# Replacing side chains on a minibinder for a Rieske-like protein

Our target was a Rieske-like 2Fe-2S protein from Cyclobacteriaceae.

Target sequence: MTFSQLRIKQETLFTSCSEDDDTPGLPQAPSTGISVQGNQVIVNLDEATALNNQGGWALVTSARVLIVNIGNNRFSALTSVCTHSNCDRNWTFSNNVFTCTCHGSRFNTDGSVVNGPAIRPLTSFPTTLNGRTLTVDFG

Starting minibinder: QTLEQVIERYVRGAMENGLRPDLDESMSDEELFEKLRDKFDDLQELGYFEGKTEEEARREMIRLIRRSRREYLRRQ

Predicted starting complex, target first:
Amino acid sequence: MTFSQLRIKQETLFTSCSEDDDTPGLPQAPSTGISVQGNQVIVNLDEATALNNQGGWALVTSARVLIVNIGNNRFSALTSVCTHSNCDRNWTFSNNVFTCTCHGSRFNTDGSVVNGPAIRPLTSFPTTLNGRTLTVDFG
Amino acid sequence: QTLEQVIERYVRGAMENGLRPDLDESMSDEELFEKLRDKFDDLQELGYFEGKTEEEARREMIRLIRRSRREYLRRQ
Repeated sequence: MTFSQLRIKQETLFTSCSEDDDTPGLPQAPSTGISVQGNQVIVNLDEATALNNQGGWALVTSARVLIVNIGNNRFSALTSVCTHSNCDRNWTFSNNVFTCTCHGSRFNTDGSVVNGPAIRPLTSFPTTLNGRTLTVDFG
Repeated sequence: QTLEQVIERYVRGAMENGLRPDLDESMSDEELFEKLRDKFDDLQELGYFEGKTEEEARREMIRLIRRSRREYLRRQ
């Protein structure tokens, strides 16, 4: 088996047919390199390597913050507290949309509502990228 | 975005997720409003009823809820 054949098999597994949108969301980034200090989430991007890719995302449960790489070295950070029912830890991310799986409310990466039952947008938090350190100010 | 768009997204999301929303056509307007009071409060806080009396706002929300439900069911 050559490296090309192995790569093709991996790409086929990761590039399933797009006509059926029941594909599970992307796995969230592991918590390595992500810490909470006071009212800030501190991300070391050299350790939290999945957050360096567009669509890489994490739920920081203790801070109630969602973080997502939206491409071009930009990040979005949102409250994880769903505006429909205050569920705060049942999230998936797929096709640039966060879904709260408690009742199926969906939100864009800027926090705006894609569909209900939520009516209110998610609060967005300031982010600062300094070198390889991403800081989210949720306080 | 308009009040109509916000209400359409609410109704569509609730219906798609199997949450038979408090939109039942057999309910009186008064009963339906009481079930949707928290949604009314959200819309009011977001500014969608500026310039309206409470009665006007309530009537408009209920009308749009019922219309959006009928439109959703027609597309099934």

Every structure and binding effect here was predicted by a model, and none was measured in an experiment.

## 1. R9E and L46G

For the variant with R9E and L46G, predicted affinity declined steeply from that of the starting design, our first parent. Binder R9, in helix 1, had made a backbone-to-backbone hydrogen bond with target G116, while L46, in helix 2, had grazed target I119 and R120. After the charge reversal and the loss of the leucine side chain, the binder could not be placed reliably on the target. We could not tell which replacement was responsible, and neither was kept.

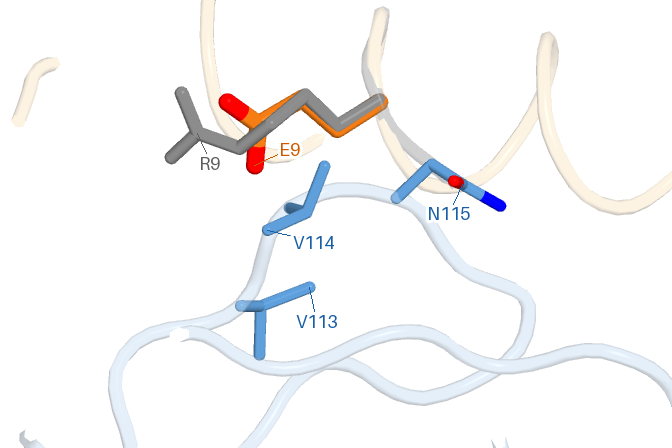
R9E laid onto the parent's pose, with the old side chain in gray, the new one in orange, and target V113, V114 and N115 in blue. The close-ups each come from a single predicted structure, whose polar contacts are dashed; the discussion ignores those that don't recur across predictions.

## 2. L46V

According to the prediction, L46V made the binder far worse at holding the target. Leucine had only brushed target I119 and R120, yet valine left no dependable binding arrangement. Valine is shorter and branches next to the backbone, which suits a helix less well, so either reach or helix stability may have suffered. The parent stayed.

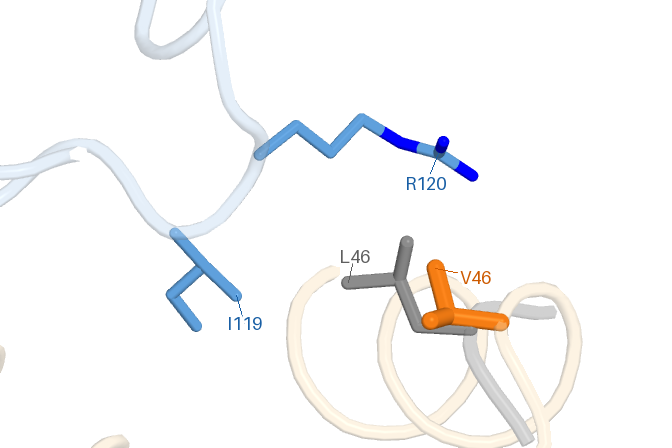
L46V laid onto the parent's pose, beside target I119 and R120.

## 3. N17W and L46E

The affinity prediction for N17W with L46E came back sharply down. Binder N17, in helix 1, had rested against target H103 and G104 and hydrogen-bonded to the H103 backbone. Tryptophan put a bulky ring in place of that small amide, and glutamate put a charge near the nonpolar target I119. Either could explain why the model no longer settled on a complex, and both were dropped.

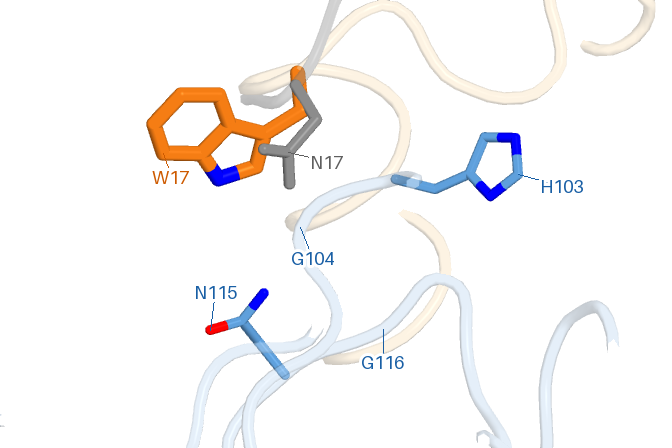
N17W overlaid on the parent's pose, with target H103, G104, N115 and G116.

## 4. D42K and L46I

Predicted binding under D42K and L46I was severely impaired. Binder D42, in helix 2, had lain against target I119 and R120 and formed a salt bridge with the arginine, whereas the variant had no trustworthy placement. Lysine would be expected to repel R120, but isoleucine also changed the branching at position 46, so we could not blame charge alone. Neither went forward.

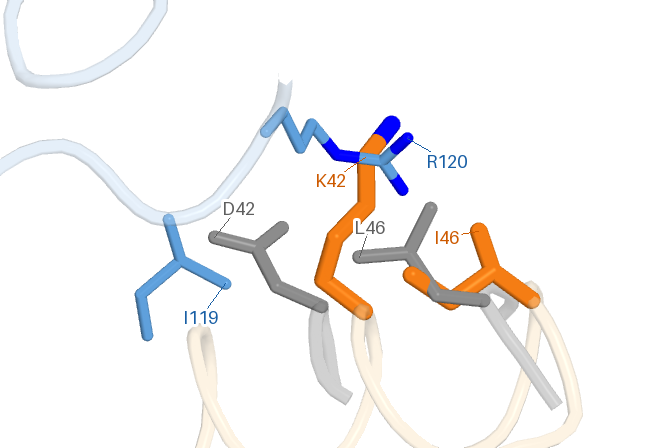
D42K and L46I laid onto the parent's pose, near target I119 and R120.

## 5. L46F

Set against the parent, L46F underperformed by a wide margin in predicted binding. Leucine's light contact with target I119 and R120 gave way to a complex too uncertain to interpret. Phenylalanine is also hydrophobic, so that property was apparently not enough, and shape probably mattered too. Leucine remained.

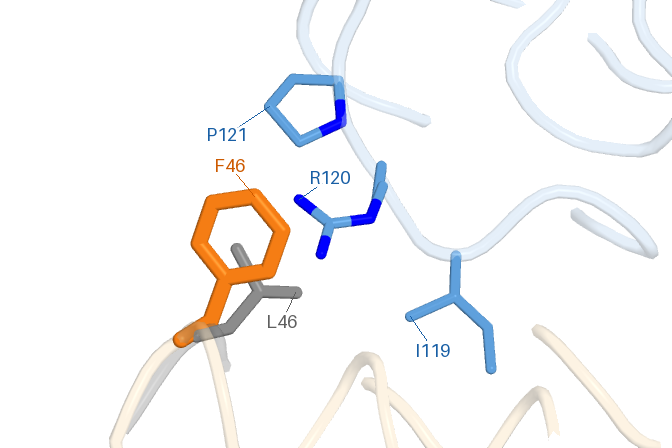
L46F overlaid on the parent's pose, with target I119, R120 and P121.

## 6. N17Y

So here was the deal with N17Y: it was predicted to bind much worse. Asparagine had supplied the hydrogen bond to the backbone of target H103, and with tyrosine the binder's position became uncertain. Tyrosine can form hydrogen bonds too, but its hydroxyl sits at the far end of a ring, plausibly too far out for this close approach to the target's loop. We kept N17.

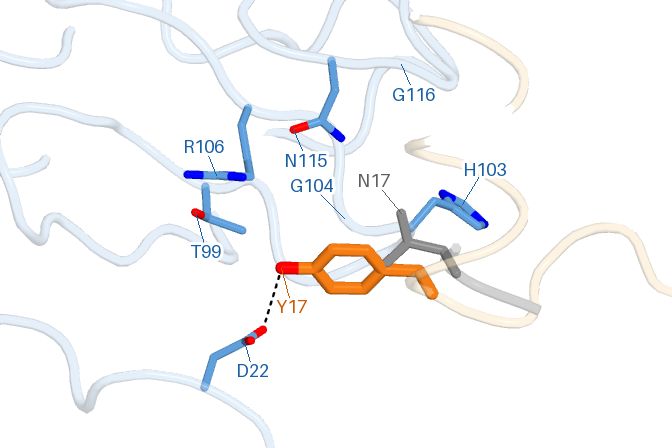
N17Y with surrounding target residues, including H103, G104, N115 and G116.

## 7. R12E and L46Q

For the variant with R12E and L46Q, modelled affinity fell a long way. Binder R12, in helix 1, had been in glancing contact with target V114 and N115, as L46 had with target I119 and R120. One replacement reversed a charge and the other made a nonpolar side chain polar. No convincing complex emerged, their effects could not be separated, and the starting design remained the parent.

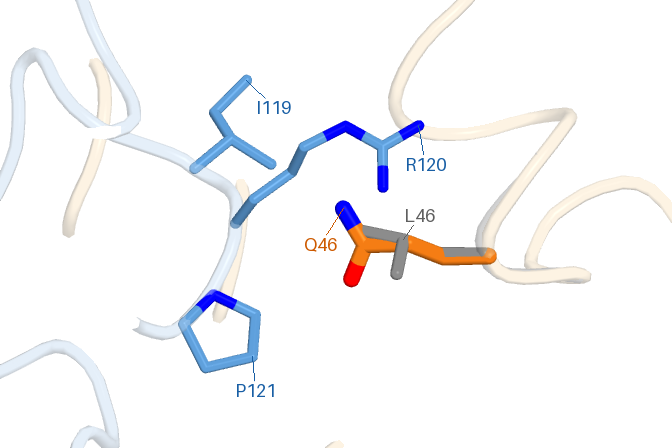
L46Q laid onto the parent's pose, next to target I119, R120 and P121.

## 8. K39A

According to the prediction, K39A made the binder better at holding the target. The lysine, in helix 2, had leaned on target I119, which alanine hardly reached. But notice what happened over on helix 1, where binder R12 and E16 both gained hydrogen bonds to target N115.

Removing a long, charged side chain from beside a hydrophobic residue may have let the binder seat itself more comfortably, and alanine's preference for helices may have helped. The K39A variant became the parent.

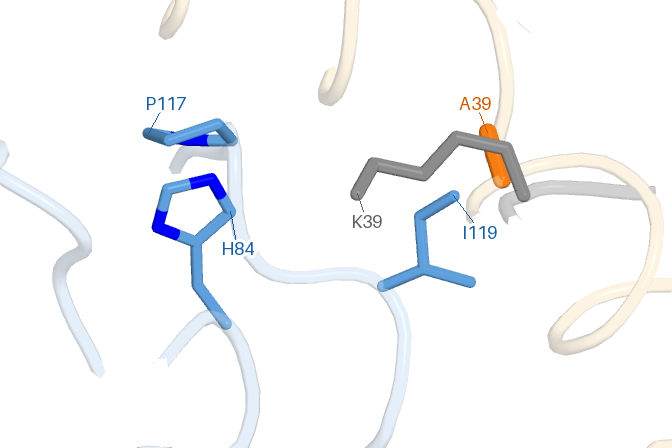
K39A with target H84, P117 and I119.

## 9. Q5E

The affinity prediction for Q5E came back essentially flat. Neither glutamine nor glutamate at this helix 1 position made lasting contact with the target, which probably explains why the added charge mattered so little. The replacement was not carried forward.

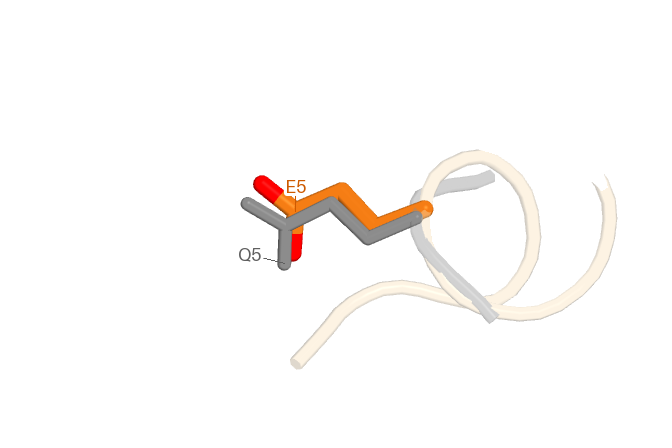
Q5E on the binder, with no target residue near enough to be drawn.

## 10. A14V and S68A

Predicted binding under A14V and S68A was improved. In helix 1, A14 had skimmed target G116 and P117, and valine skimmed only P117. Binder position 68, in helix 3, had no persistent target contact before or after. Elsewhere, binder R12 gained a hydrogen bond to the backbone of target V114.

Valine may have offered more nonpolar surface near the proline ring, or alanine may have steadied helix 3. Neither was tried alone, so the credit stayed with the pair, and both joined K39A in the new parent.

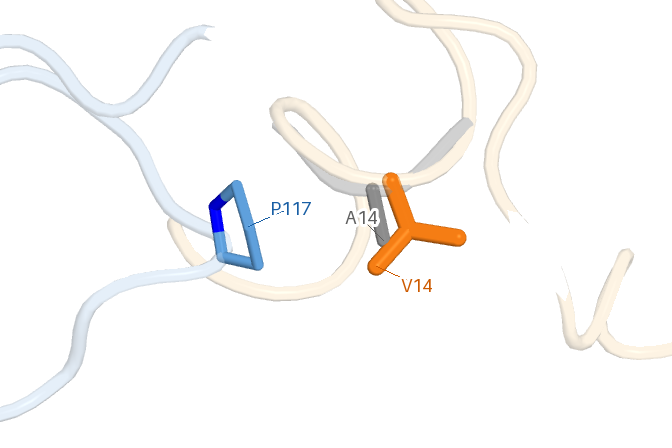
A14V beside target P117.

## 11. A39G

Compared with that parent, A39G underperformed in predicted binding. Alanine and glycine each made only faint contact with target I119, and binder E45 even regained a salt bridge to target R120 that the starting design had made. The contacts therefore did not explain the loss, though glycine's flexibility may have loosened helix 2. Alanine stayed.

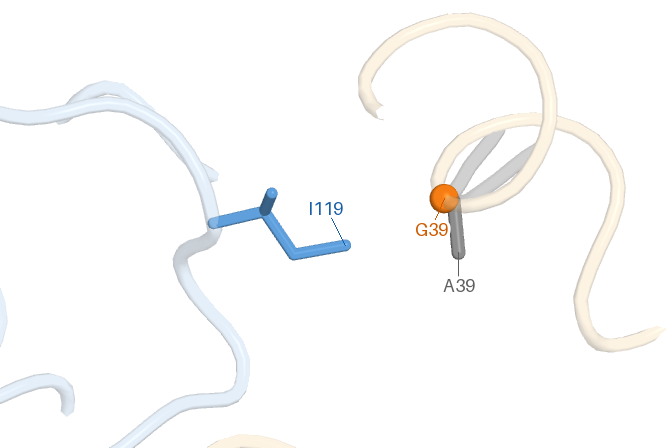
A39G next to target I119.

## 12. L46Y

The story with L46Y was that it was expected to bind the target worse. In this parent, L46 sat against target R120, and tyrosine kept that contact while also reaching target P121. Touching more of the target brought no predicted benefit. As with phenylalanine, an aromatic ring may have fitted this spot less well than leucine, and the parent was unchanged.

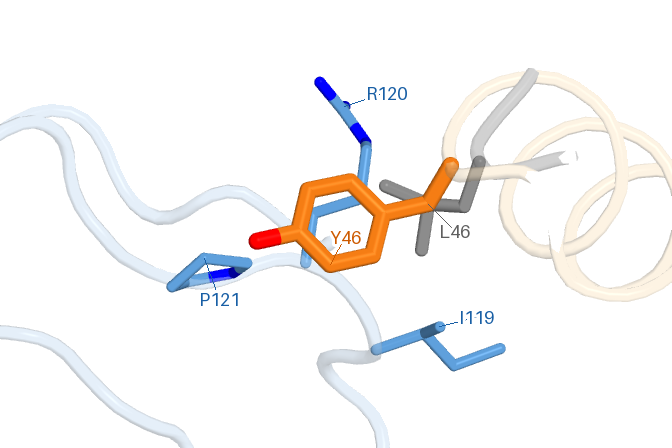
L46Y with target I119, R120 and P121.

## 13. D42L

For the D42L variant, computed affinity dropped sharply. Leucine still lay against target I119, but aspartate's contact and salt bridge with target R120 were gone. The losses spread along helix 2, as binder L43 came away from I119 and binder L46 from R120.

Binder E45 picked up a salt bridge to that arginine without rescuing the design. This suggested that a negative charge specifically at position 42 helped hold the neighboring leucines against the target. We kept D42.

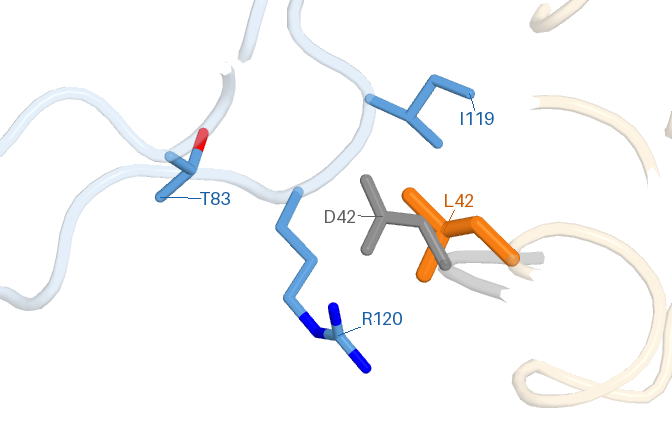
D42L with target T83, I119 and R120.

## 14. V6A

According to the prediction, V6A gave the binder a better hold on the target. Valine, in helix 1, had just grazed target I119, and alanine made no regular contact at all. Meanwhile, binder L46 gained packing against I119.

As in round 8, trimming a side chain near that isoleucine came with a new contact elsewhere, perhaps because the helices had room to settle. V6A was carried into the parent.

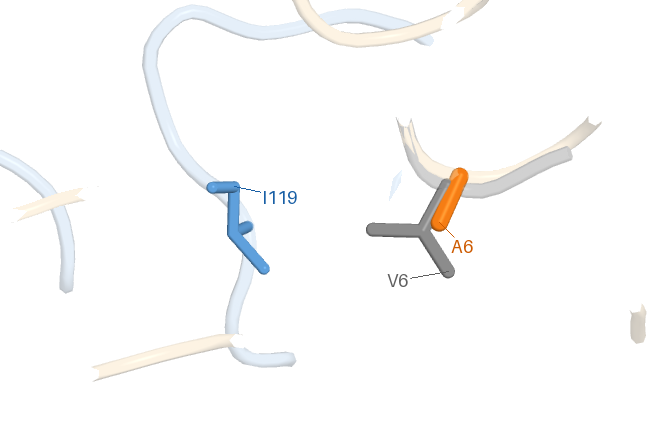
V6A near target I119.

## 15. Y10Q

With Y10Q, the verdict on predicted affinity was a steep fall. Binder Y10, in helix 1, had lain across target P117 and I119, and with glutamine the model found no credible way to seat the binder. A flexible polar amide was probably a poor substitute for a broad ring against those nonpolar side chains. Tyrosine was retained.

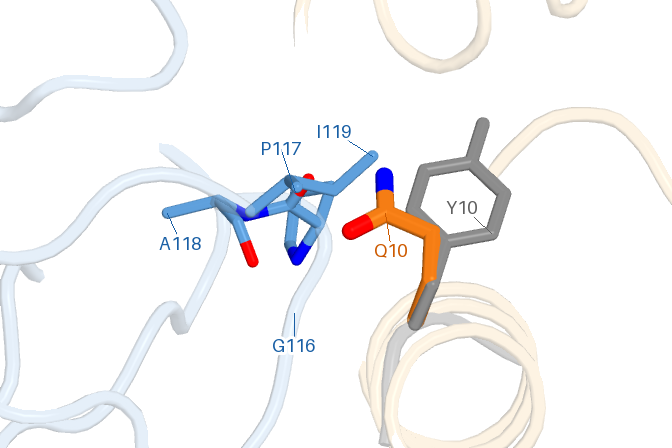
Y10Q laid onto the parent's pose, with target G116, P117, A118 and I119.

## 16. L46D

Modelled binding under L46D was heavily impaired. By now, L46 rested against both target I119 and R120. Aspartate kept the R120 contact and added a salt bridge to it, but gave up I119. The new charge pair apparently could not make up for leucine's hydrophobic fit, and aspartate is also less favorable in a helix. The parent stood.

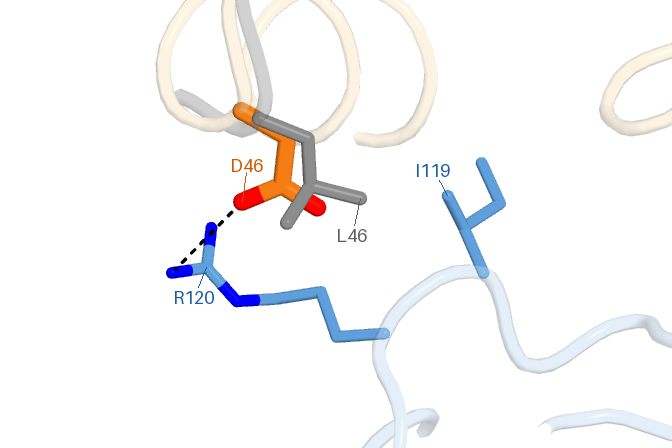
L46D beside target I119 and R120.

## 17. Y10W

In predicted binding, Y10W fell short of the parent. Tryptophan preserved tyrosine's packing against target P117 and I119 and added a hydrogen bond to the P117 backbone, so the contacts alone did not account for the decline. Taken with Y10Q, this suggested that the site suited an aromatic ring, with tyrosine's size or shape the better match. We kept Y10.

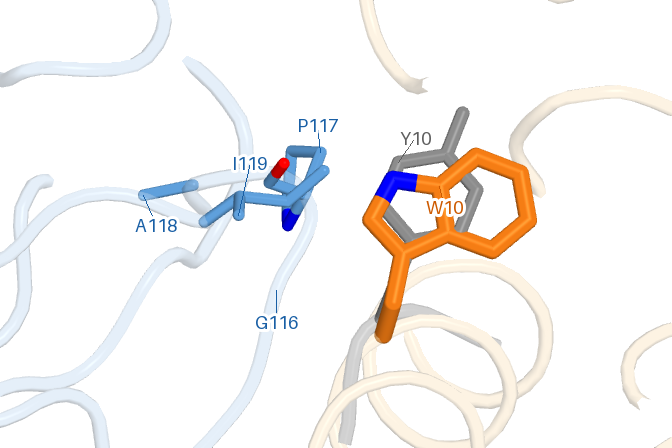
Y10W with target G116, P117, A118 and I119.

## The final design and what the predictions favored

The best design overall came from round 14 and carried V6A, A14V, K39A and S68A. It was predicted to bind far better than the starting design, with a confidently modelled interface.

Final sequence: QTLEQAIERYVRGVMENGLRPDLDESMSDEELFEKLRDAFDDLQELGYFEGKTEEEARREMIRLIRRARREYLRRQ

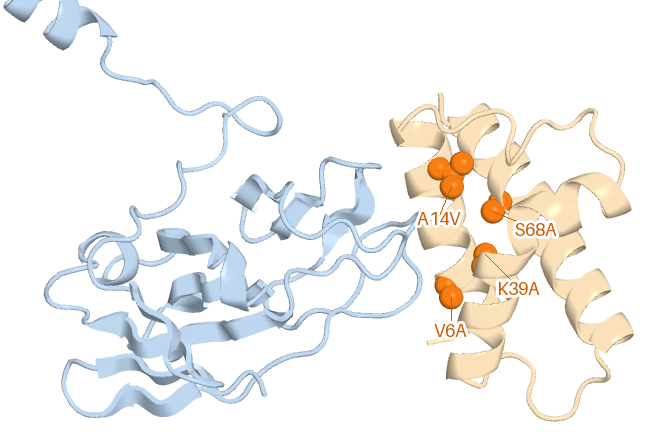
The whole final complex, with the target in pale blue, the binder in pale orange and the side chains that differ from the start as orange spheres.

So what did this target want? The site consisted mostly of loops, and the predictions favored a binder that hydrogen-bonded to their backbone. In helix 1, R9 bonded through its own backbone to target G116, R12 to target V114, and N17 to target H103. Position 17 favored the small amide over tyrosine. Glutamate at 9 or 12 appeared only alongside replacements of L46, so the side-chain needs there remained open.

Around target P117 and I119, the predictions favored nonpolar surface of a particular shape. Binder Y10 spanned both, V14 and the loop residue L19 lay against P117, with L19 also meeting target H103, and binder L43 covered I119. Binder D42 and L46 each contacted target I119 and R120, with aspartate supplying the salt bridge and leucine outdoing every single replacement tried in its place. At binder positions 6 and 39, alanine was preferred to the larger originals, while V14 and A68 were supported only as a pair.

The changes to avoid, on these predictions, were removing the negative charge at binder position 42, putting a large ring at 17 or glycine at 39, and exchanging Y10 or L46, even for a residue that offered an extra hydrogen bond or salt bridge.